# Editing a minibinder against dUTP diphosphatase

The target was dUTP diphosphatase from Thermanaerovibrio velox.

Target sequence: MIIMNMPSVEVRIRRGNGAEDLPLPSQGTPHSSGVDLRSVEEGVLMPGEVRSFGTGLFVEIPPGYEFQVRSRSGLALKNHVMVLNSPGTVDADYRGEIRVILYNAGSEPFEVKRGDRIAQMVLCPGF

Starting binder sequence: DDDEKFDNIFNVYVSKPGITRVVLVYYRRDKDGKLLELEVNFADDFFTEEDRKEIVKLILKELQ

Predicted complex (target, then binder):
């Protein structure tokens, strides 16, 4: 028997800035409302470097909610790469491209390829 | 960009006895409100094909 609970909250999302051929975000885990964010840009993040990477994603978040951009645990553990301002807040009135600020705390260069999953994003209620 | 390029995204909590999964749903409507596209993402293979068909049918019913 399947029981399904429909939510009261929807977000509008579109792909732009050359991300139109990338998949829409997918869940990071089966129990989470979080989605993986992919980079539309490429580059090498040198040790100690901080750089912003575009996702090509634009959202319209309903009032009373925000997205939070968070590190991916695999990148943090294996590559020592993190979202510098985690949790990076995307406010409900923000209409710009969602950008991810990565920091390489490791000792090796880290390559970001177009389409790589570089962060996760979770919808959170505000207070 | 125009409204036709926007998707609506929400999570659905889907349960079988003892187990719950979050299913991610994207959909678009045209200017008249007709459903144009529906994408339902399952994060793992816990649900059988028959389960997935039932879940999609229930989502479609709610979106009509």
């Amino acid at each position: 028997m399947i029981i399904m609970n429909m939510p009261s909250v929807e977000v509008r999302i579109r792909r732009g800035n050359g991300a139109e051929d990338l998949p829409l975000p997918s869940q990071g885990t089966p129990h989470s409302s979080g989605v993986d964010l992919r980079s539309v840009e490429e580059g090498v993040l040198m040790p100690g470097e901080v750089r912003s990477f575009g996702t090509g994603l634009f959202v319209e978040i309903p009032p009373g909610y925000e997205f939070q951009v968070r590190s991916r645990s695999g990148l943090a553990l294996k590559n020592h790469v993190m979202v510098l301002n985690s949790p990076g807040t995307v406010d409900a009135d923000y209409r710009g491209e969602i950008r991810v600020i990565l920091y390489n705390a490791g000792s090796e260069p880290f390559e970001v390829k177009r389409g790589d999953r570089i962060a996760q994003m979770v919808l959170c209620p505000g207070f | 960009d125009d409204d036709e390029k926007f998707d609506n995204i929400f999570n659905v909590y889907v349960s079988k006895p003892g187990i719950t999964r979050v299913v991610l749903v994207y959909y678009r409507r045209d200017k008249d409100g007709k459903l144009l596209e529906l994408e339902v993402n399952f994060a793992d293979d816990f649900f059988t094909e028959e389960d997935r068909k039932e879940i999609v049918k229930l989502i479609l019913k709610e979106l009509q």

Every structure and effect described here came from a computed prediction of the complex, and none was measured.

## 1. Binder positions 11 and 22

From what the model said, changing asparagine 11 to glutamate and valine 22 to proline likely had no effect on binding. Position 11 still lay against the target's Ser33. Proline, which has no amide hydrogen to donate, lost the backbone hydrogen bond with the target's Pro30 but kept the one to Gln27. The starting design was retained.

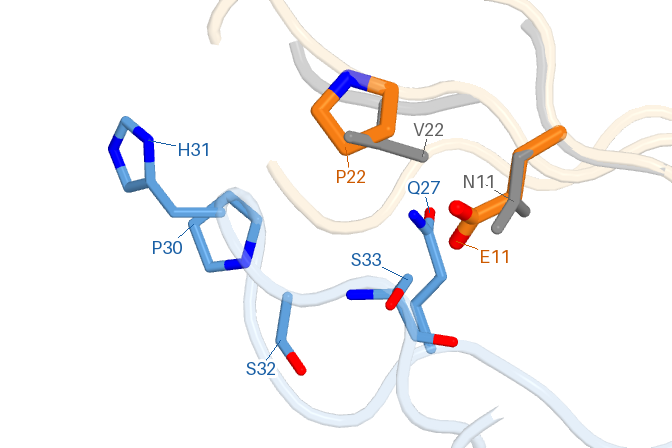
Asparagine 11 to glutamate and valine 22 to proline, with old side chains gray, new ones orange, and target residues, including Gln27, Pro30 and Ser33, blue. Only one of the repeated predictions is pictured each time, with dashes for its possible hydrogen bonds; a bond that most other predictions lack is treated as absent in the text.

## 2. Binder positions 7 and 17

Changing aspartate 7 to tyrosine and proline 17 to arginine made for a better predicted binder. On the first strand, Tyr7 preserved the backbone hydrogen bond with the target's Ile13 and added contact with its Leu24. Loop position 17 only grazed the target's Met1, before and after. An aromatic ring meeting a leucine was the likelier source of the gain, although the edits were not separated. Both were carried forward.

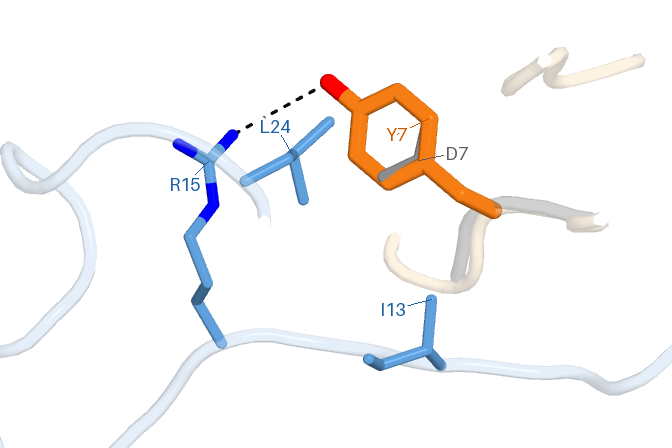
Aspartate 7 to tyrosine, with target Ile13, Arg15 and Leu24.

## 3. Binder positions 10 and 13

As far as predicted binding went, changing phenylalanine 10 to methionine and tyrosine 13 to tryptophan was neutral. Met10 covered the target's Met6, Pro7 and Glu10 as the ring had. Position 13 held the target's Asn5 through the backbone, which probably made its side chain less important. Neither edit was kept.

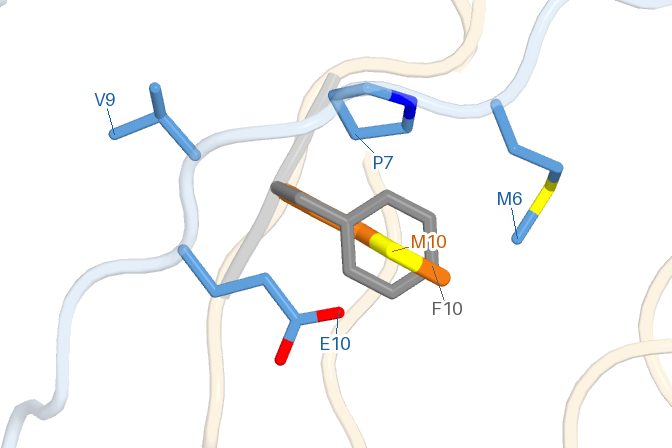
Phenylalanine 10 to methionine, with target Met6, Pro7, Val9 and Glu10.

## 4. Binder positions 26 and 44

With tyrosine 26 changed to phenylalanine and aspartate 44 to phenylalanine, the binder was predicted to bind far worse. On the second strand, Tyr26 had rested against the target's Ile13, Leu24 and Pro25 and hydrogen-bonded to the Pro25 backbone. Asp44, in a loop, had met the target's Pro30.

The mutant could not be placed reliably, so its contacts were unknown. Loss of the tyrosine hydroxyl was a plausible cause, but so was the new bulk at position 44. Both edits were discarded.

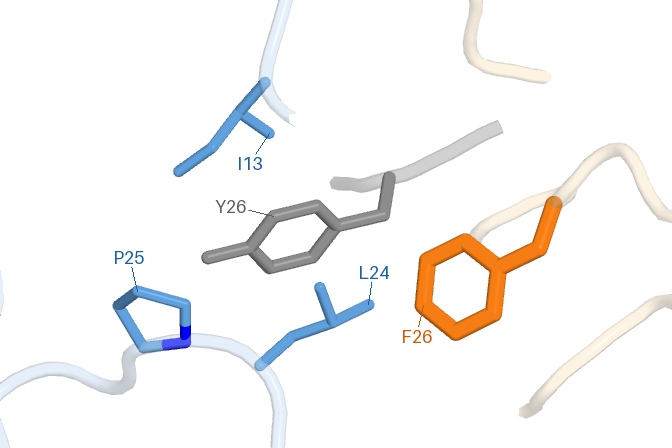
Tyrosine 26 to phenylalanine, overlaid on the earlier design's pose, with target Ile13, Leu24 and Pro25.

## 5. Binder positions 7 and 58

After the edits tyrosine 7 to phenylalanine and leucine 58 to alanine, modelled binding ended up about as before. Phe7 still reached the target's Leu24, suggesting that the hydroxyl was dispensable here. In the helix, Ala58 stayed against the target's Met4, and the binder's Ile55 joined it, perhaps offsetting the lost bulk. The mutant was set aside.

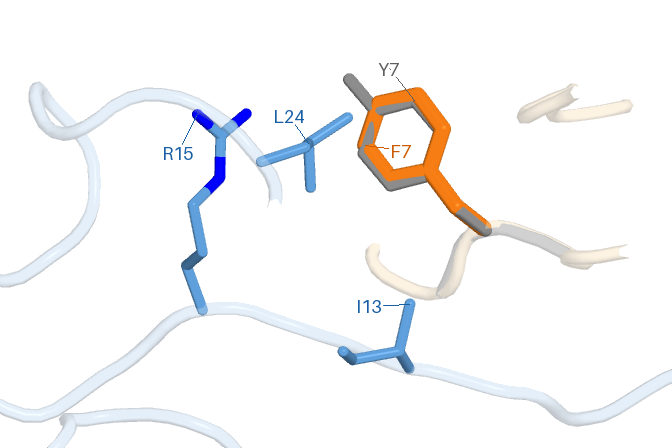
Tyrosine 7 to phenylalanine, with target Ile13, Arg15 and Leu24.

## 6. Binder positions 11 and 17

According to the model, changing asparagine 11 to aspartate and arginine 17 to leucine likely left binding unchanged. In the best design so far, Asn11 hydrogen-bonded to the backbone of the target's Ser33. Aspartate only brushed that residue and Pro7, so the bond appeared to matter little. Position 17 remained at the fringe of the interface. Neither edit was adopted.

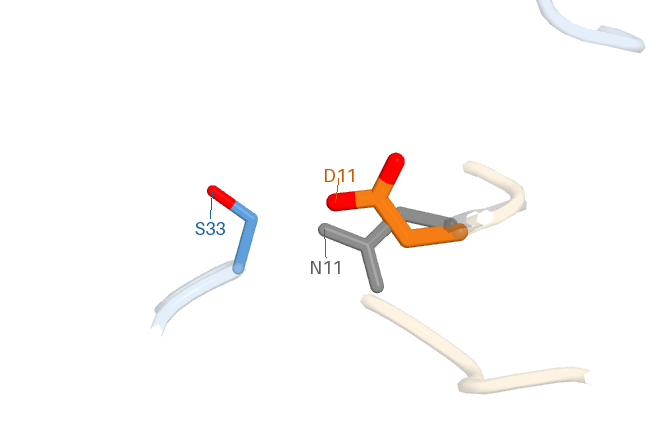
Asparagine 11 to aspartate, with target Ser33.

## 7. Binder positions 15 and 22

Changing serine 15 to glutamate and valine 22 to proline made for an essentially unchanged binder in the prediction. Glu15 maintained the backbone pairing with the target's Ile3, a bond that needs no particular side chain. Pro22 again gave up the bond with the target's Pro30 and retained the one to Gln27. The best design so far stood.

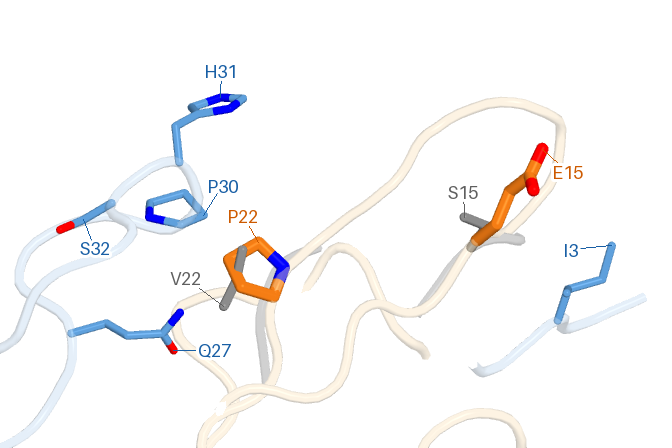
Serine 15 to glutamate and valine 22 to proline, with target Ile3, Gln27, Pro30 and His31.

## 8. Binder positions 13 and 21

For computed binding, changing tyrosine 13 to glutamate and arginine 21 to lysine was neutral. The backbone bond with the target's Asn5 survived the exchange of a ring for an acid. Lys21 lost arginine's hydrogen bond to the target's His31 but lay along both Pro30 and His31, which may have sufficed. The edits were dropped.

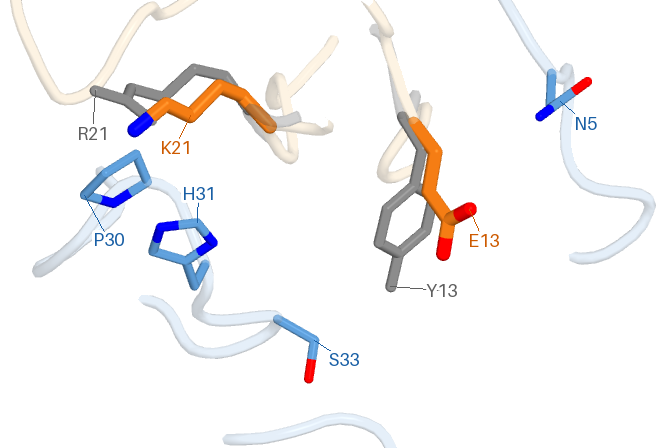
Tyrosine 13 to glutamate and arginine 21 to lysine, with target Asn5, Pro30 and His31.

## 9. Binder positions 10 and 11

With phenylalanine 10 changed to tyrosine and asparagine 11 to serine, the binder was expected to bind about equally well. Tyr10 reproduced the contacts with the target's Met6, Pro7 and Glu10. Ser11 lacked the hydrogen bond to the target's Ser33, a further sign that it was optional. Neither edit was retained.

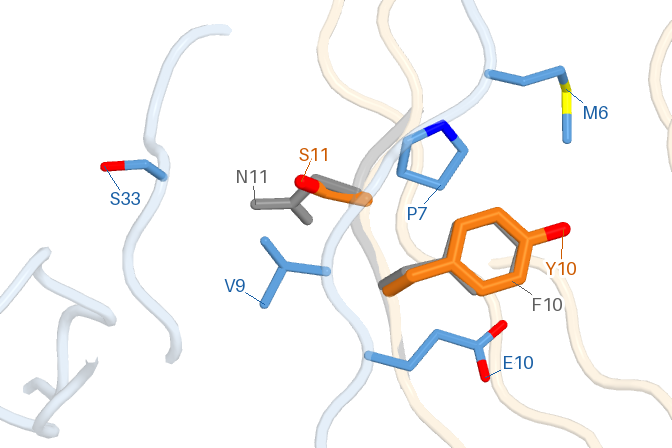
Phenylalanine 10 to tyrosine and asparagine 11 to serine, with target Met6, Pro7, Glu10 and Ser33.

## 10. Binder positions 43 and 59

After the edits alanine 43 to arginine and isoleucine 59 to arginine, predicted binding ended up far worse. Loop residue Arg43 gained a hydrogen bond to the backbone of the target's Gln27 but left Pro30. In the helix, Ile59 had sat against the target's Met4, which arginine scarcely reached.

Elsewhere, the binder's Asp3, Arg21 and Leu24 lost contacts with the target's Arg12, Pro30 and Val35, respectively. Long, charged side chains probably suited these nonpolar sites poorly, though neither edit could be blamed alone. Both were rejected.

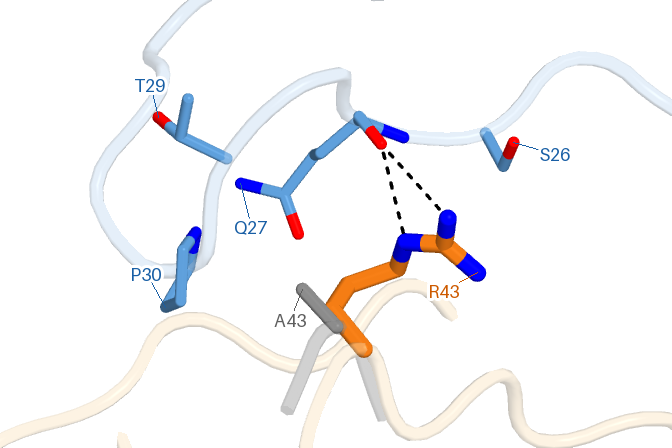
Alanine 43 to arginine, with target Ser26, Gln27, Thr29 and Pro30.

## 11. Binder positions 6 and 9

From what the model said, changing phenylalanine 6 to tryptophan and isoleucine 9 to valine likely enhanced binding. Just before the first strand, Phe6 had covered the target's Arg12, Ile13, Arg14 and Glu60. The larger indole kept these and extended to Phe58 and Val59. Val9, like isoleucine, met the target's Val11 and Ile13.

The binder's Glu4 also reached the target's Arg14, while the binder's Asp3 lost its salt bridge with the target's Arg12. Broader aromatic coverage seemed the best explanation, though it was not tested alone. Both edits were carried forward.

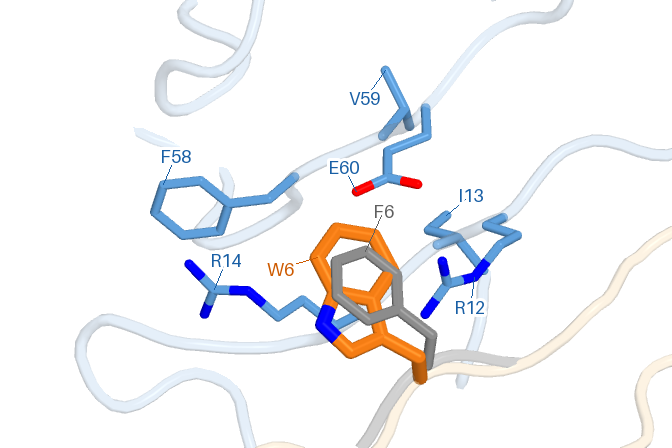
Phenylalanine 6 to tryptophan, with target Arg12, Ile13, Arg14, Phe58, Val59 and Glu60.

## 12. Binder positions 26 and 43

Changing tyrosine 26 to histidine and alanine 43 to threonine made for a far worse predicted binder. His26 still hydrogen-bonded to the target's Pro25 and touched its Leu24, but the smaller, more polar ring no longer pressed against Ile13 or Pro25. Thr43 kept alanine's contacts and added the target's Thr29. Among other shifts, the binder's Val9 and Val14 lost packing with the target's Val11 and Met4, respectively.

The hydrogen bond at position 26 may have been insufficient without tyrosine's packing, although crowding at position 43 could also have contributed. The mutant was discarded.

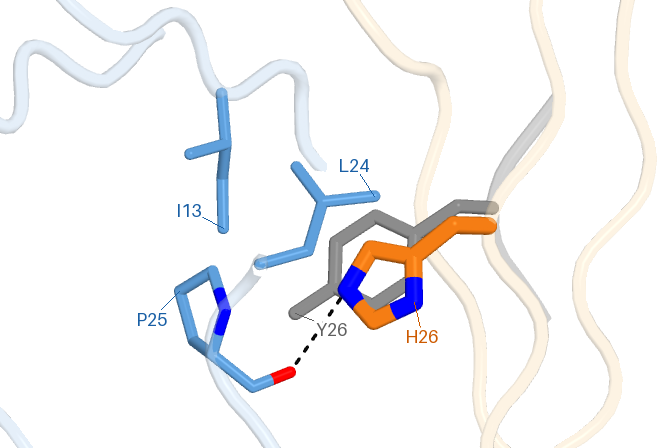
Tyrosine 26 to histidine, with target Ile13, Leu24 and Pro25.

## 13. Binder positions 16 and 62

As far as modelled binding went, changing lysine 16 to leucine and glutamate 62 to aspartate was neutral. Leu16 touched the target's Met1 as well as Ile2, and the shorter Asp62 still reached the target's Met6. The binder's Val22 and Asp51 lost packing with the target's Gln27 and Ile2, respectively, possibly cancelling any gain. Neither edit was kept.

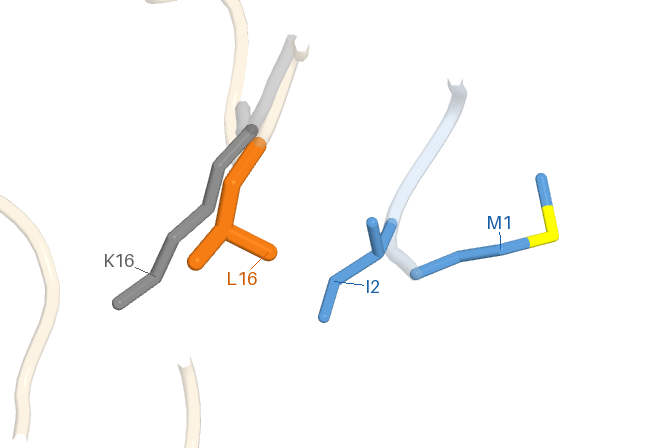
Lysine 16 to leucine, with target Met1 and Ile2.

## 14. Binder positions 8 and 43

With asparagine 8 changed to leucine and alanine 43 to proline, the binder was predicted to bind about equally well. Leu8 settled against the target's Glu10 and Arg12, which asparagine had only skimmed. Pro43 kept contact with the target's Pro30 but not Gln27, and its compact ring was apparently tolerated. The best design so far was unchanged.

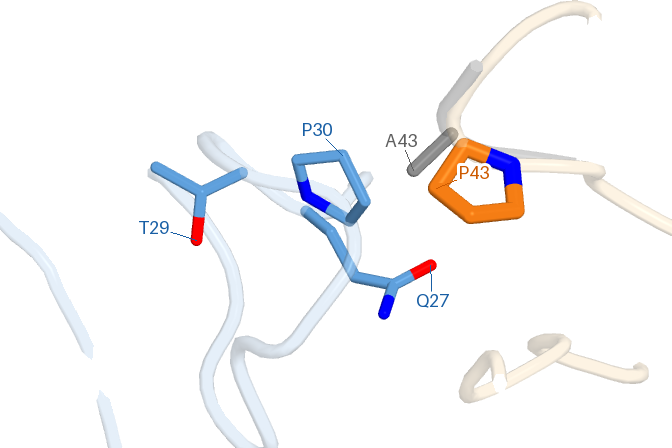
Alanine 43 to proline, with target Gln27, Thr29 and Pro30.

## 15. Binder positions 8 and 21

After the edits asparagine 8 to methionine and arginine 21 to histidine, computed binding ended up much as before. Met8 reached the target's Glu10 and Arg12, and His21 met the target's His31 as well as Pro30. As in the preceding mutant, the binder's Val14 lost the target's Met4. The added contacts brought no evident benefit, and the edits were dropped.

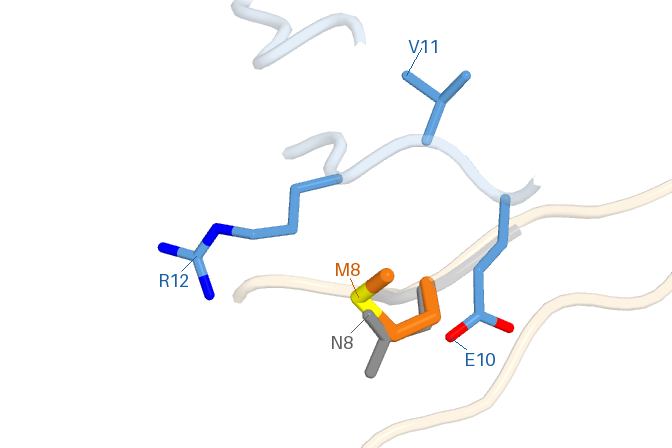
Asparagine 8 to methionine, with target Glu10, Val11 and Arg12.

## 16. Binder positions 54 and 58

The model indicated that changing glutamate 54 to histidine and leucine 58 to valine likely had no effect on binding. These helix positions stayed against the target's Ile2 and Met4, respectively. The binder's Ile55 again met that methionine when position 58 shrank, suggesting an adaptable helix face. Neither edit was adopted.

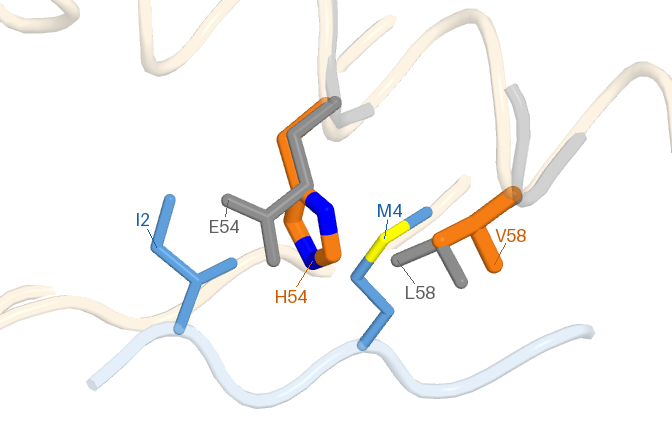
Glutamate 54 to histidine and leucine 58 to valine, with target Ile2 and Met4.

## 17. Binder positions 7 and 9

Changing tyrosine 7 to phenylalanine and valine 9 to tryptophan made for a better binder in the prediction. Trp9 retained the backbone bond with the target's Val11 and the packing against Val11 and Ile13, and reached onward to Val35 and Phe67. Phe7 made the same contacts as tyrosine and had appeared in an earlier neutral mutant. The gain therefore probably came from the indole covering hydrophobic surface beyond valine's reach, although no mutant isolated it. Both edits were carried forward.

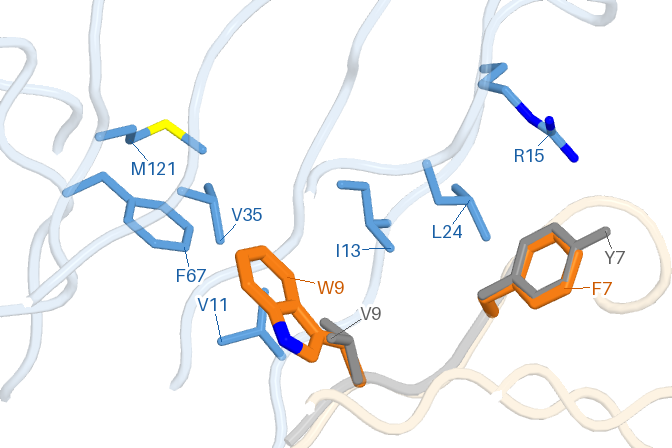
Tyrosine 7 to phenylalanine and valine 9 to tryptophan, with target Val11, Ile13, Leu24, Val35 and Phe67.

## 18. Binder positions 24 and 54

For predicted binding, changing leucine 24 to alanine and glutamate 54 to lysine was strongly detrimental. The binder's Leu24, on the second strand, had leaned on the target's Ser26, which alanine hardly reached. Lys54 left the target's Ile2 and found no stable partner. Despite some new contacts elsewhere, the binder's Lys16 also lost that isoleucine, and its Ala43 and Asp44 lost the target's Pro30. A cavity at position 24, the charge reversal at 54, or both may have shifted the interface. The edits were rejected.

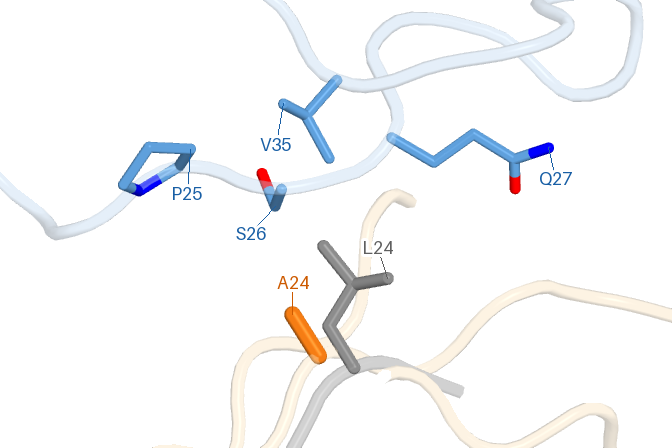
Binder leucine 24 to alanine, with target Pro25, Ser26, Gln27 and Val35.

## What the target wanted from a binder

The best design overall was mutant 17, which differed from the start by Trp6, Phe7, Trp9 and Arg17. It was predicted to bind far better than the starting design, with a confidently modelled interface.

Final binder sequence: DDDEKWFNWFNVYVSKRGITRVVLVYYRRDKDGKLLELEVNFADDFFTEEDRKEIVKLILKELQ

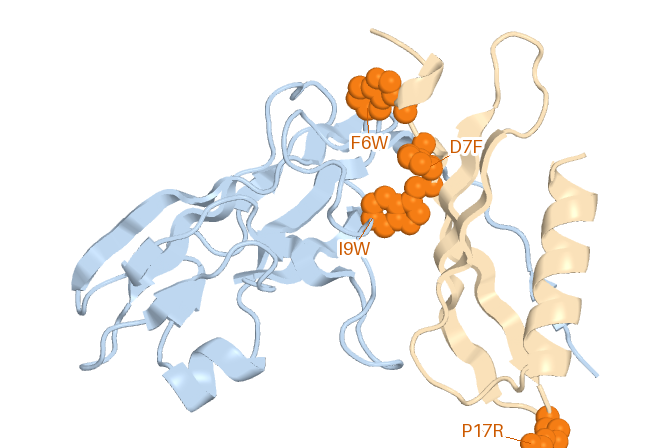
The final complex, with the target pale blue, the binder pale orange, and side chains that differ from the start as orange spheres.

The predictions favored a first strand paired through its backbone with the target's Ile3, Asn5, Val11 and Ile13, with large aromatic side chains around its beginning. Tryptophan at binder position 6 spread toward the target's Phe58 and Val59, phenylalanine or tyrosine at 7 met its Leu24, and tryptophan at 9 reached its Val35 and Phe67. They also favored keeping the binder's Tyr26, which combined packing with a hydrogen bond, along with its Leu24, a compact alanine or proline at 43, and hydrophobic isoleucine at 59.

Binder positions 8, 10, 11, 13, 15, 16, 17, 21, 22, 58 and 62 tolerated the substitutions tried. The predictions disfavored mutants with phenylalanine or histidine at 26, arginine or threonine at 43, phenylalanine at 44, arginine at 59, alanine at 24 or lysine at 54. Because these edits came in pairs, each was suspect without being shown to be harmful alone.